# A nanobody at the helices and strands of a phage protein

The starting design is a nanobody that sits across helices and strands of a C2H2-type domain-containing protein from Caudoviricetes. All structures and effects described here come from structure prediction, and real binding may differ.

Target: MSSTTFEASFKEAFKKLLIEEGVQDVDEVVSVEEDTYYSGYCETCYYEEQIVRVHYLDTHGAAQSHAIWDTLSNLINDLLKEWPS

Starting nanobody: QVQLVESGGGLVQPGGRLRLSCAASGFSVSKAFMQWYRQSPGTERELVAAIASKGNLTDYGDSVKGRFTISRDNAKTTVYLEMNSLKPEDTATYYCSAFIRFSLYWGRGTQVTVSS

The two are predicted to dock like this:
Amino acid sequence: MSSTTFEASFKEAFKKLLIEEGVQDVDEVVSVEEDTYYSGYCETCYYEEQIVRVHYLDTHGAAQSHAIWDTLSNLINDLLKEWPS
Amino acid sequence: QVQLVESGGGLVQPGGRLRLSCAASGFSVSKAFMQWYRQSPGTERELVAAIASKGNLTDYGDSVKGRFTISRDNAKTTVYLEMNSLKPEDTATYYCSAFIRFSLYWGRGTQVTVSS
Repeated sequence: MSSTTFEASFKEAFKKLLIEEGVQDVDEVVSVEEDTYYSGYCETCYYEEQIVRVHYLDTHGAAQSHAIWDTLSNLINDLLKEWPS
Repeated sequence: QVQLVESGGGLVQPGGRLRLSCAASGFSVSKAFMQWYRQSPGTERELVAAIASKGNLTDYGDSVKGRFTISRDNAKTTVYLEMNSLKPEDTATYYCSAFIRFSLYWGRGTQVTVSS
């Protein structure tokens, strides 16, 4: 299997994902990281969910972040499936 | 130069186990999102397992949950895939992958064949 690595393409893809999520004023994605989000309304209803936190610069030059409710592995895998073969 | 070298593949009988290794160089394993993918002829590649760049958050493909374990040894710059209870459908070329700074890198792969 040959692989193609396009740094600009992954940045553009994550920017597109932010826009599709309704995030406004996105200028440049800076980094992504894996994280765990804890949710629940009671002690015994506590849920752990994996998220992807995308760090970006807004159009005012300020640092921002946005959480995508998915795993980084799923996001990368989905983007690879959209690659022309 | 980023390099990923897989090893540990081979022929094994159903119910057997193997441990794959991915030796990384040219970057810090602790700063990369590390993954294992696999692909059989005539199929699309499939995510097997992933381990977060920080901490030990892991993710697994549904077909391998409970049987495979991904781990990382940052001191040795190596990522492992422990494969237990192997089945014929696990037969594939297994690829180590690293995602760091929006770049995705691949190793050459190691063959795992599960057959009686």

Numbering is sequential along each chain, not by an antibody scheme. The nanobody's CDR3 loop lays Phe99, Phe102 and Leu104 around the target's Phe10. In CDR1, Phe33 rests against a target helix at Leu72, Ser73 and Ile76, while in CDR2, Ser53 hydrogen-bonds to the target's Glu34. Each candidate carries replacements in the nanobody and is compared with the running best, initially this design.

## The CDR loops around the target's Phe10

The first candidate combines F33N and F102Y. Besides the helix, Phe33 touches the target's Glu34, and Phe102 covers its Phe10, Lys11, Phe14 and Val29 through Val32. Predicted binding is much weaker, and no reliable pose emerges. Both replacements bring polar groups to largely greasy surfaces, where shedding water may be costly.

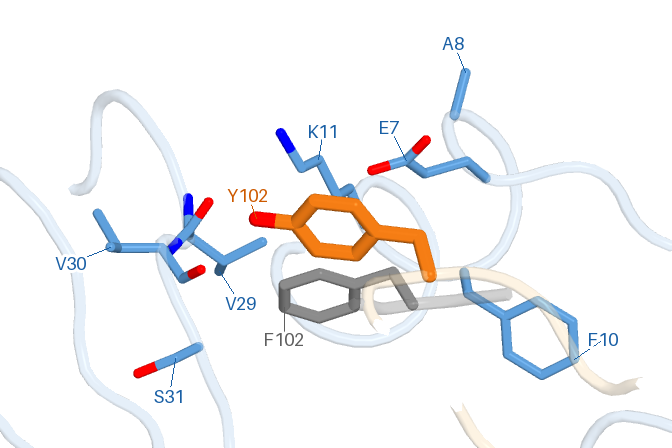
F102Y overlaid on the earlier pose near the target's Phe10, Lys11 and Val29, with the old side chain gray, the new one orange and target residues blue. In every panel, a dashed line is a polar contact in that particular model; the discussion ignores those that don't recur across predictions.

Next come L57H, at a CDR2 leucine touching the target's Asp35, and F102D. The pair is expected to hurt badly, leaving the nanobody's placement uncertain. A carboxylate beside the target's phenylalanines and valines is a plausible cause, though the histidine may contribute.

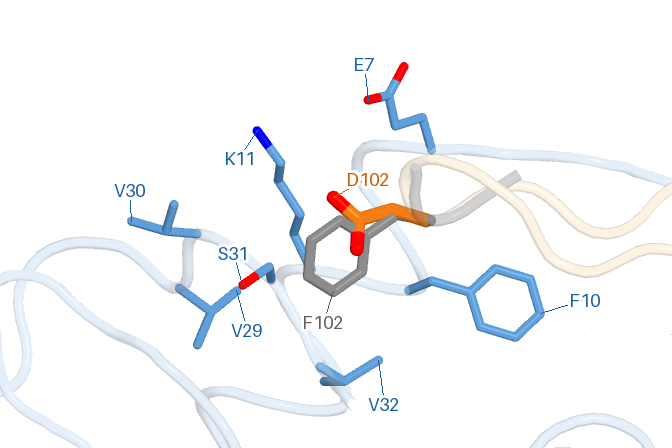
F102D overlaid on the earlier pose by the target's Phe10, Lys11 and Val32.

F33G removes the ring on the target helix, while F99L shrinks the one against the target's Phe10 and Ile76. Predicted affinity decreases sharply, with no dependable pose. Trimming both side chains probably leaves Ile76 poorly covered.

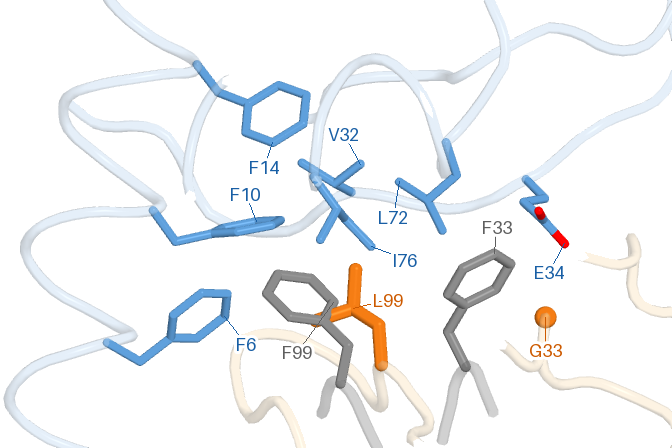
F99L and F33G with the target's Phe10, Leu72 and Ile76.

D59I replaces an aspartate that hydrogen-bonds to the target's Thr71 and Ser73, and F102W enlarges the ring by its Phe14. This candidate is expected to be a far weaker binder and has no convincing placement. Isoleucine cannot make those side-chain bonds, and tryptophan may crowd the target's strand.

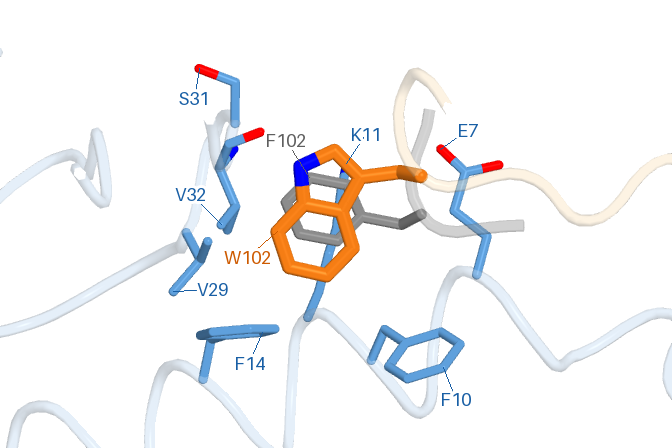
F102W among the target's Phe10, Phe14 and Val29.

F33K and F102Q change the helix-facing and strand-facing phenylalanines together. Predicted binding weakens greatly, and the pose is unresolved. Long, flexible polar side chains may be poor substitutes for rings on these surfaces.

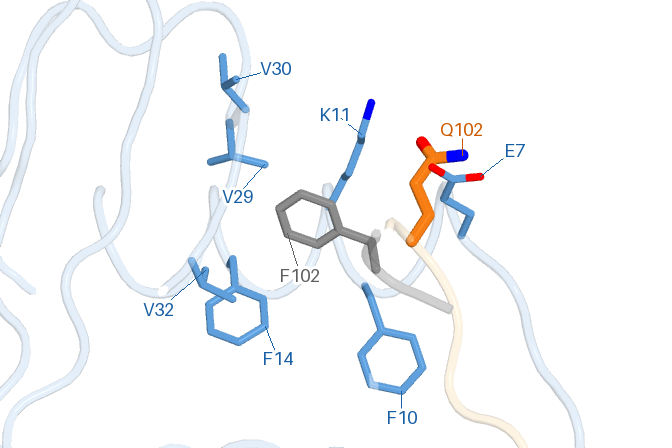
F102Q overlaid on the earlier pose near the target's Phe10, Phe14 and Val29.

Within CDR3, F99A takes the ring off the target's Phe10 and Ile76, and S103E alters a serine that only grazes its Thr5 and Glu7. The result is a steep decrease in predicted affinity, without a trustworthy pose. Alanine could leave a cavity, and the new glutamate could repel Glu7.

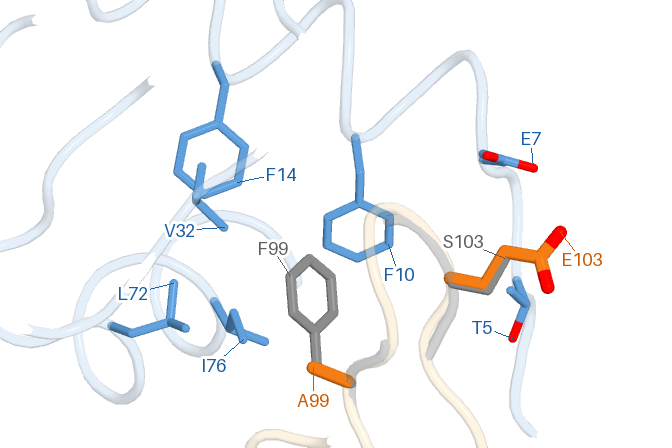
F99A and S103E overlaid on the earlier pose with the target's Glu7, Phe10 and Ile76.

L104Q changes a leucine nestled against the target's Phe10, Ile76 and Leu80, while Y105F changes a tyrosine brushing its Thr5. Together they are expected to hurt severely, and no clear pose is found. An amide in that hydrophobic patch seems a likelier problem than the missing hydroxyl.

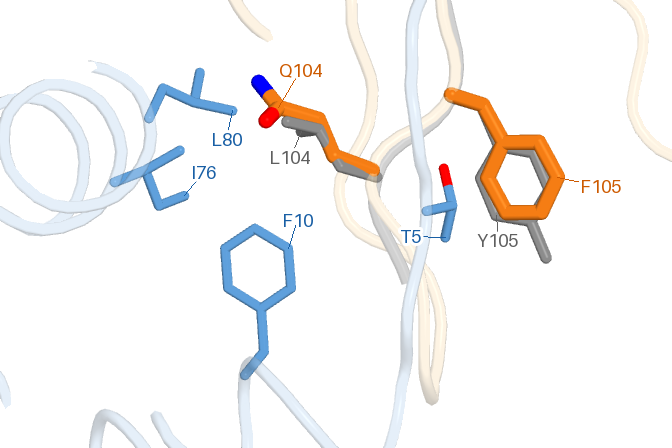
L104Q and Y105F overlaid on the earlier pose with the target's Thr5, Phe10, Ile76 and Leu80.

L57W enlarges the residue beside the target's Asp35, and F102T shrinks the one spanning its Phe10, Phe14 and nearby strand. Predicted binding is much stronger, and both replacements enter the running best. Trp57 lies against the target's Gln50 and Thr71. Thr102 touches the target's Lys11, Val29 and Ser31 and forms a backbone-to-backbone hydrogen bond with Phe10.

Elsewhere, the nanobody's Arg101 and Leu4 gain hydrogen bonds to the target's Val30 and Thr5, respectively, while Thr58 and Asp59 lose theirs to Gln50 and Thr71. Threonine is compact and suits extended backbones, so it may let CDR3 settle closer, but its effect cannot be separated from the tryptophan's.

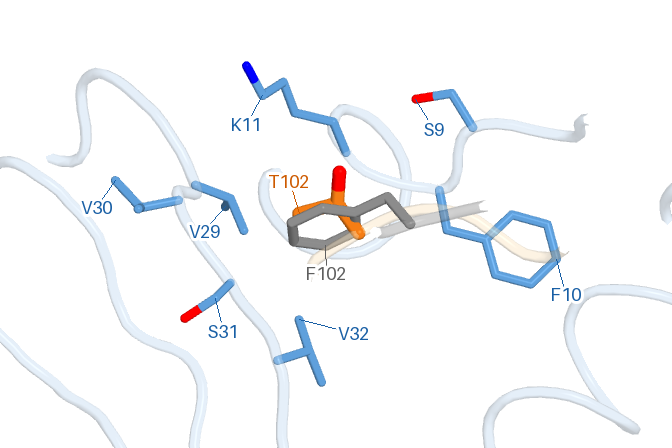
F102T beside the target's Phe10, Lys11, Val29 and Ser31.

## CDR3 along the target's strands, and its neighbors

R101Y replaces an arginine that hydrogen-bonds to the target's backbone at Val30 and Val32. With it comes L104T, at a leucine that pairs backbones with the target's Ala8 and covers its Phe10, Ile76 and Leu80. Predicted affinity decreases greatly, and the pose becomes uncertain. Tyrosine may not reproduce arginine's bonding, and threonine offers less nonpolar surface.

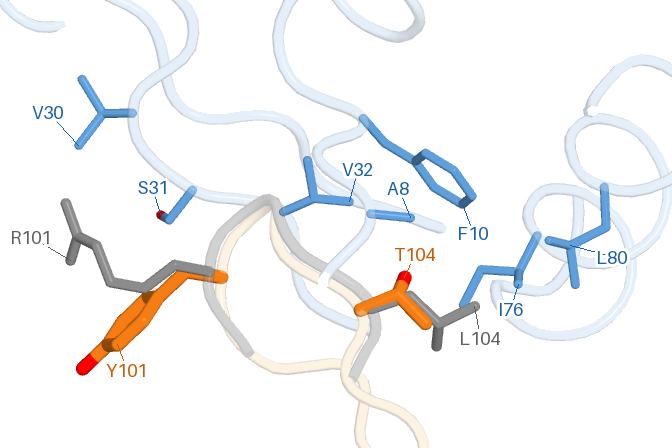
L104T and R101Y overlaid on the earlier pose with the target's Phe10, Val30, Val32 and Leu80.

Another candidate pairs R101Y with F99Y, at a ring now contacting the target's Phe10, Val32, Leu72 and Ile76. It is expected to be a much weaker binder, with no settled placement. Losing the arginine may again matter, as may adding a hydroxyl to a hydrophobic pocket.

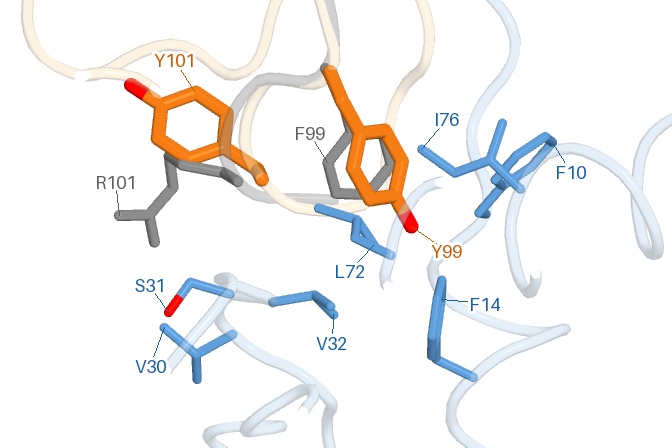
R101Y and F99Y overlaid on the earlier pose with the target's Phe10, Val30, Val32 and Leu72.

F33L puts leucine against the target's Leu72, Ser73 and Ile76, while L104F puts a ring against its Phe10, Ile76 and Leu80. Predicted affinity increases, and the running best adopts both. Leu33 trades Ile76 for the target's Glu34, and Phe104 keeps the old leucine's partners. The nanobody's Gln35 gains a hydrogen bond to the target's Ser73 as Asp59 loses its own. Both sites stay hydrophobic, and the redistributed bulk may fit the helix better, though neither replacement is tested alone.

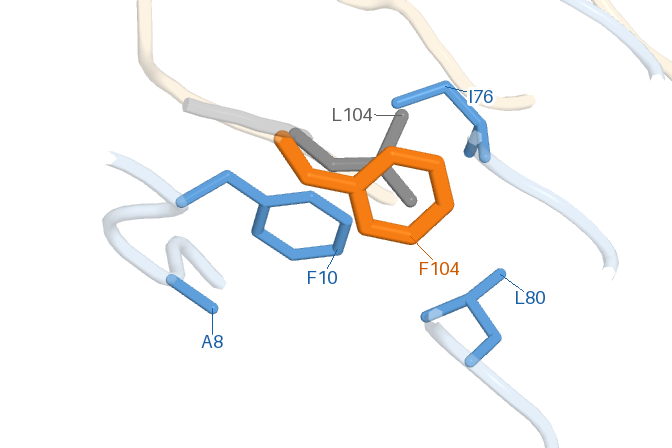
L104F with the target's Ala8, Phe10, Ile76 and Leu80.

## Around the target's Glu34, Ser73 and Val32

L33F restores the ring where leucine touches the target's Glu34, Leu72 and Ser73, and S53L replaces the serine bonded to Glu34. Predicted binding is far weaker, with no credible pose. Phe33 was tolerated earlier, which points toward the lost serine hydroxyl, although the ring might fit less well alongside Phe104.

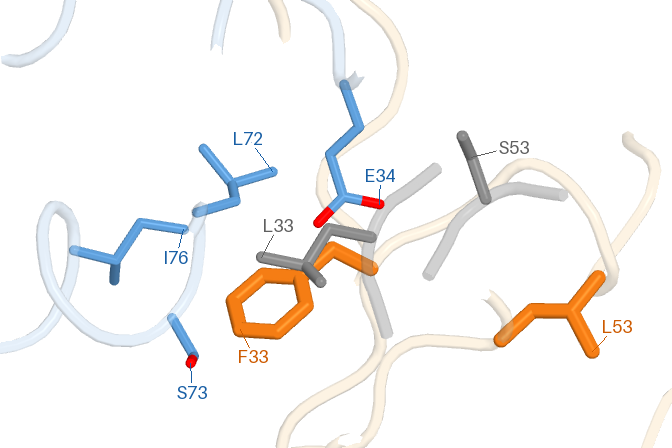
L33F and S53L by the target's Glu34, Leu72, Ser73 and Ile76.

S53N changes the same serine, and F99L changes the ring lying against the target's Phe10, Phe14, Val32, Leu72 and Ile76. These are expected to hurt considerably, and the nanobody cannot be reliably placed. Leucine may underfill the pocket, while asparagine may be too long to copy serine's bond to the target's Glu34.

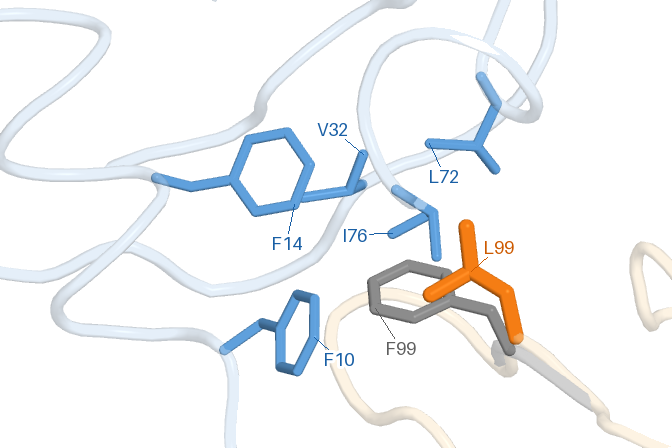
F99L overlaid on the earlier pose among the target's Phe10, Phe14, Val32, Leu72 and Ile76.

D59F alters an aspartate that now just skims the target's Asn74, and R101T shortens the residue bonded to its Val30 and Val32. A large decrease in predicted affinity follows, without a firm pose. Threonine probably lacks the reach to bond to Val30, and the added ring could also interfere.

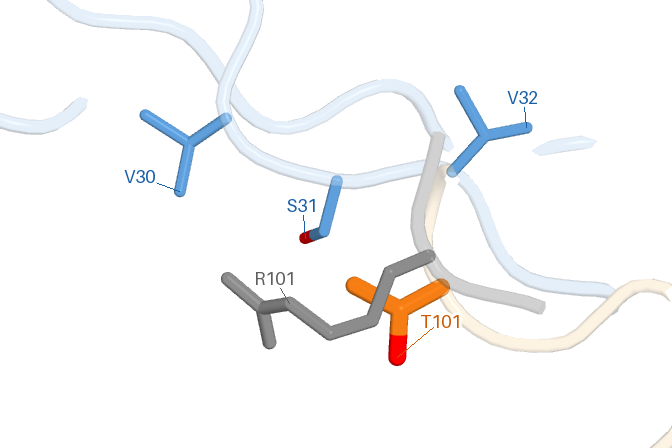
R101T beside the target's Val30, Ser31 and Val32.

Q35S shortens the glutamine bonded to the target's Ser73. T102Q lengthens the threonine that pairs backbones with the target's Phe10 and touches its Lys11 and Ser31. This candidate is expected to bind much more weakly, and its placement is doubtful. Serine may fall short of Ser73, and glutamine may disturb the loop's close approach.

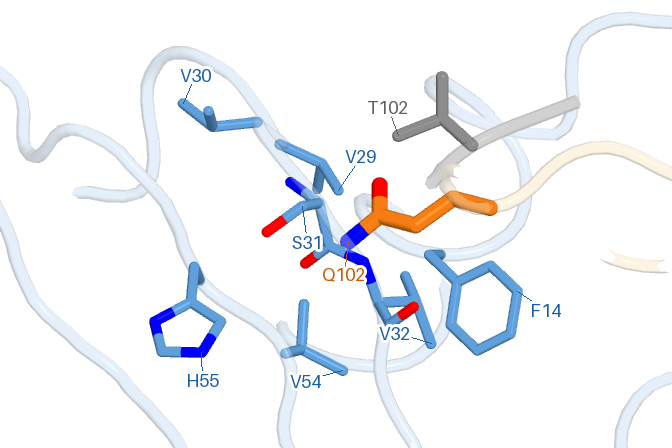
T102Q overlaid on the earlier pose near the target's Phe14, Val29 and Ser31.

L33D introduces a charge where leucine meets the target's Glu34, Leu72 and Ser73, and Y105R replaces a ring resting on its Thr5 and Glu7. Predicted binding weakens sharply, with no reliable pose. Aspartate beside Glu34 is probably repulsive, and any attraction between arginine and Glu7 does not rescue the pair.

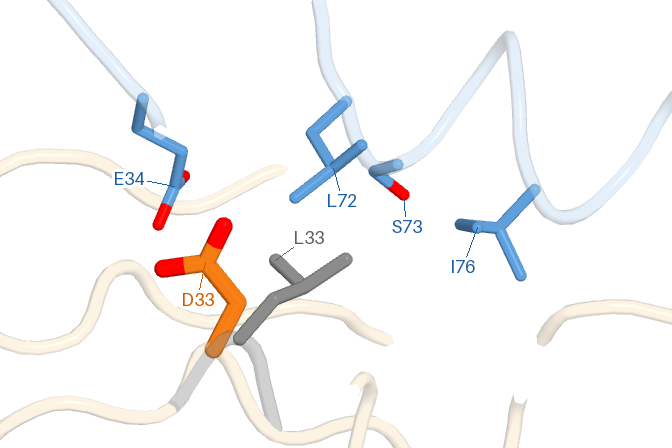
L33D overlaid on the earlier pose by the target's Glu34, Leu72 and Ser73.

F99H changes the ring in the pocket around the target's Phe10, while R101P changes the arginine bonded along its strand. The combination is expected to hurt greatly and leaves the pose undetermined. Histidine is more polar than phenylalanine, and proline lacks a backbone NH, so both packing and strand pairing could suffer.

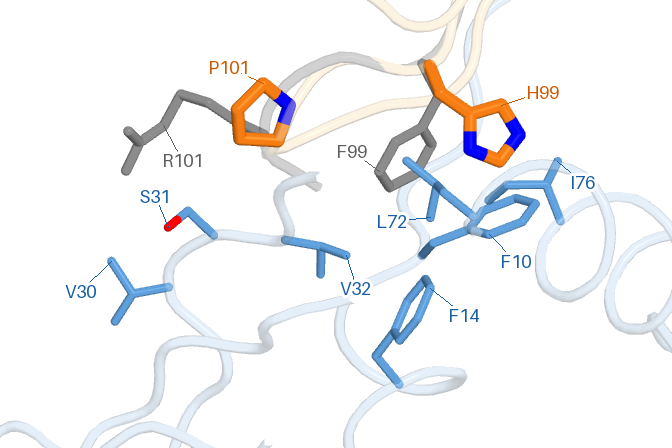
F99H and R101P overlaid on the earlier pose with the target's Phe10, Phe14, Val30 and Val32.

A52S alters an alanine at the fringe of the target's Glu34, and F99Y adds a hydroxyl to the ring against its Phe10, Phe14, Val32, Leu72 and Ile76. Predicted affinity decreases greatly. Ser52 remains peripheral, while Tyr99 gives up packing on Phe14 and Val32 and hydrogen-bonds to the Val32 backbone. The nanobody's Arg101 loses its bond to Val32, and Leu4 loses contact with the target's Thr5. The hydroxyl may disrupt strand pairing, a reminder that a new hydrogen bond can come at the expense of an existing one.

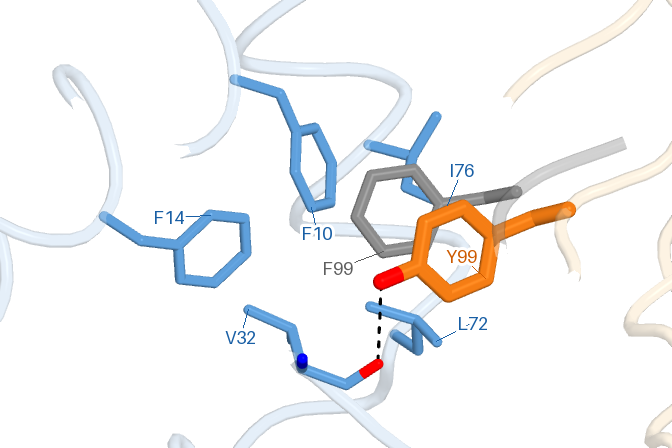
F99Y among the target's Phe10, Phe14, Val32, Leu72 and Ile76.

## The whole interface

The best design carries F33L, L57W, F102T and L104F. Its interface is confidently modelled, and it is expected to be a much stronger binder than the starting nanobody.

Final nanobody: QVQLVESGGGLVQPGGRLRLSCAASGFSVSKALMQWYRQSPGTERELVAAIASKGNWTDYGDSVKGRFTISRDNAKTTVYLEMNSLKPEDTATYYCSAFIRTSFYWGRGTQVTVSS

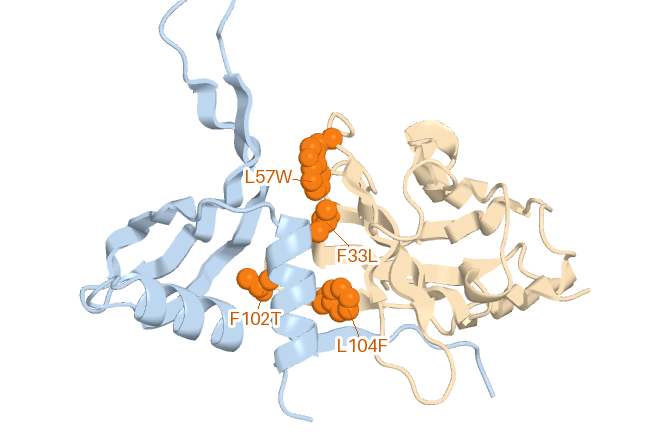
The final complex, with the target pale blue, the nanobody pale orange and side chains that differ from the start shown as orange spheres.

Because replacements came in pairs, preferences at single positions are inferences. The predictions favor hydrophobic cover for the target's Phe10, Leu72, Ile76 and Leu80, supplied by phenylalanines at nanobody positions 99 and 104 and leucine at 33. They also favor backbone pairing, with the nanobody's Arg101, compact Thr102, Phe104 and Trp106 bonding to the target's Val32, Phe10, Ala8 and Phe6, respectively. At the rim, the favored arrangement has the nanobody's broad Trp57 on the target's Gln50 and Thr71, with polar Ser53 and Gln35 bonded to Glu34 and Ser73.

The predictions argue against polar or charged side chains at nanobody positions 33 and 104, and against shrinking Phe99 or making it more polar. They also discourage long or bulky residues at 102, and replacements that give up the side-chain hydrogen bonds of Gln35, Ser53 or Arg101.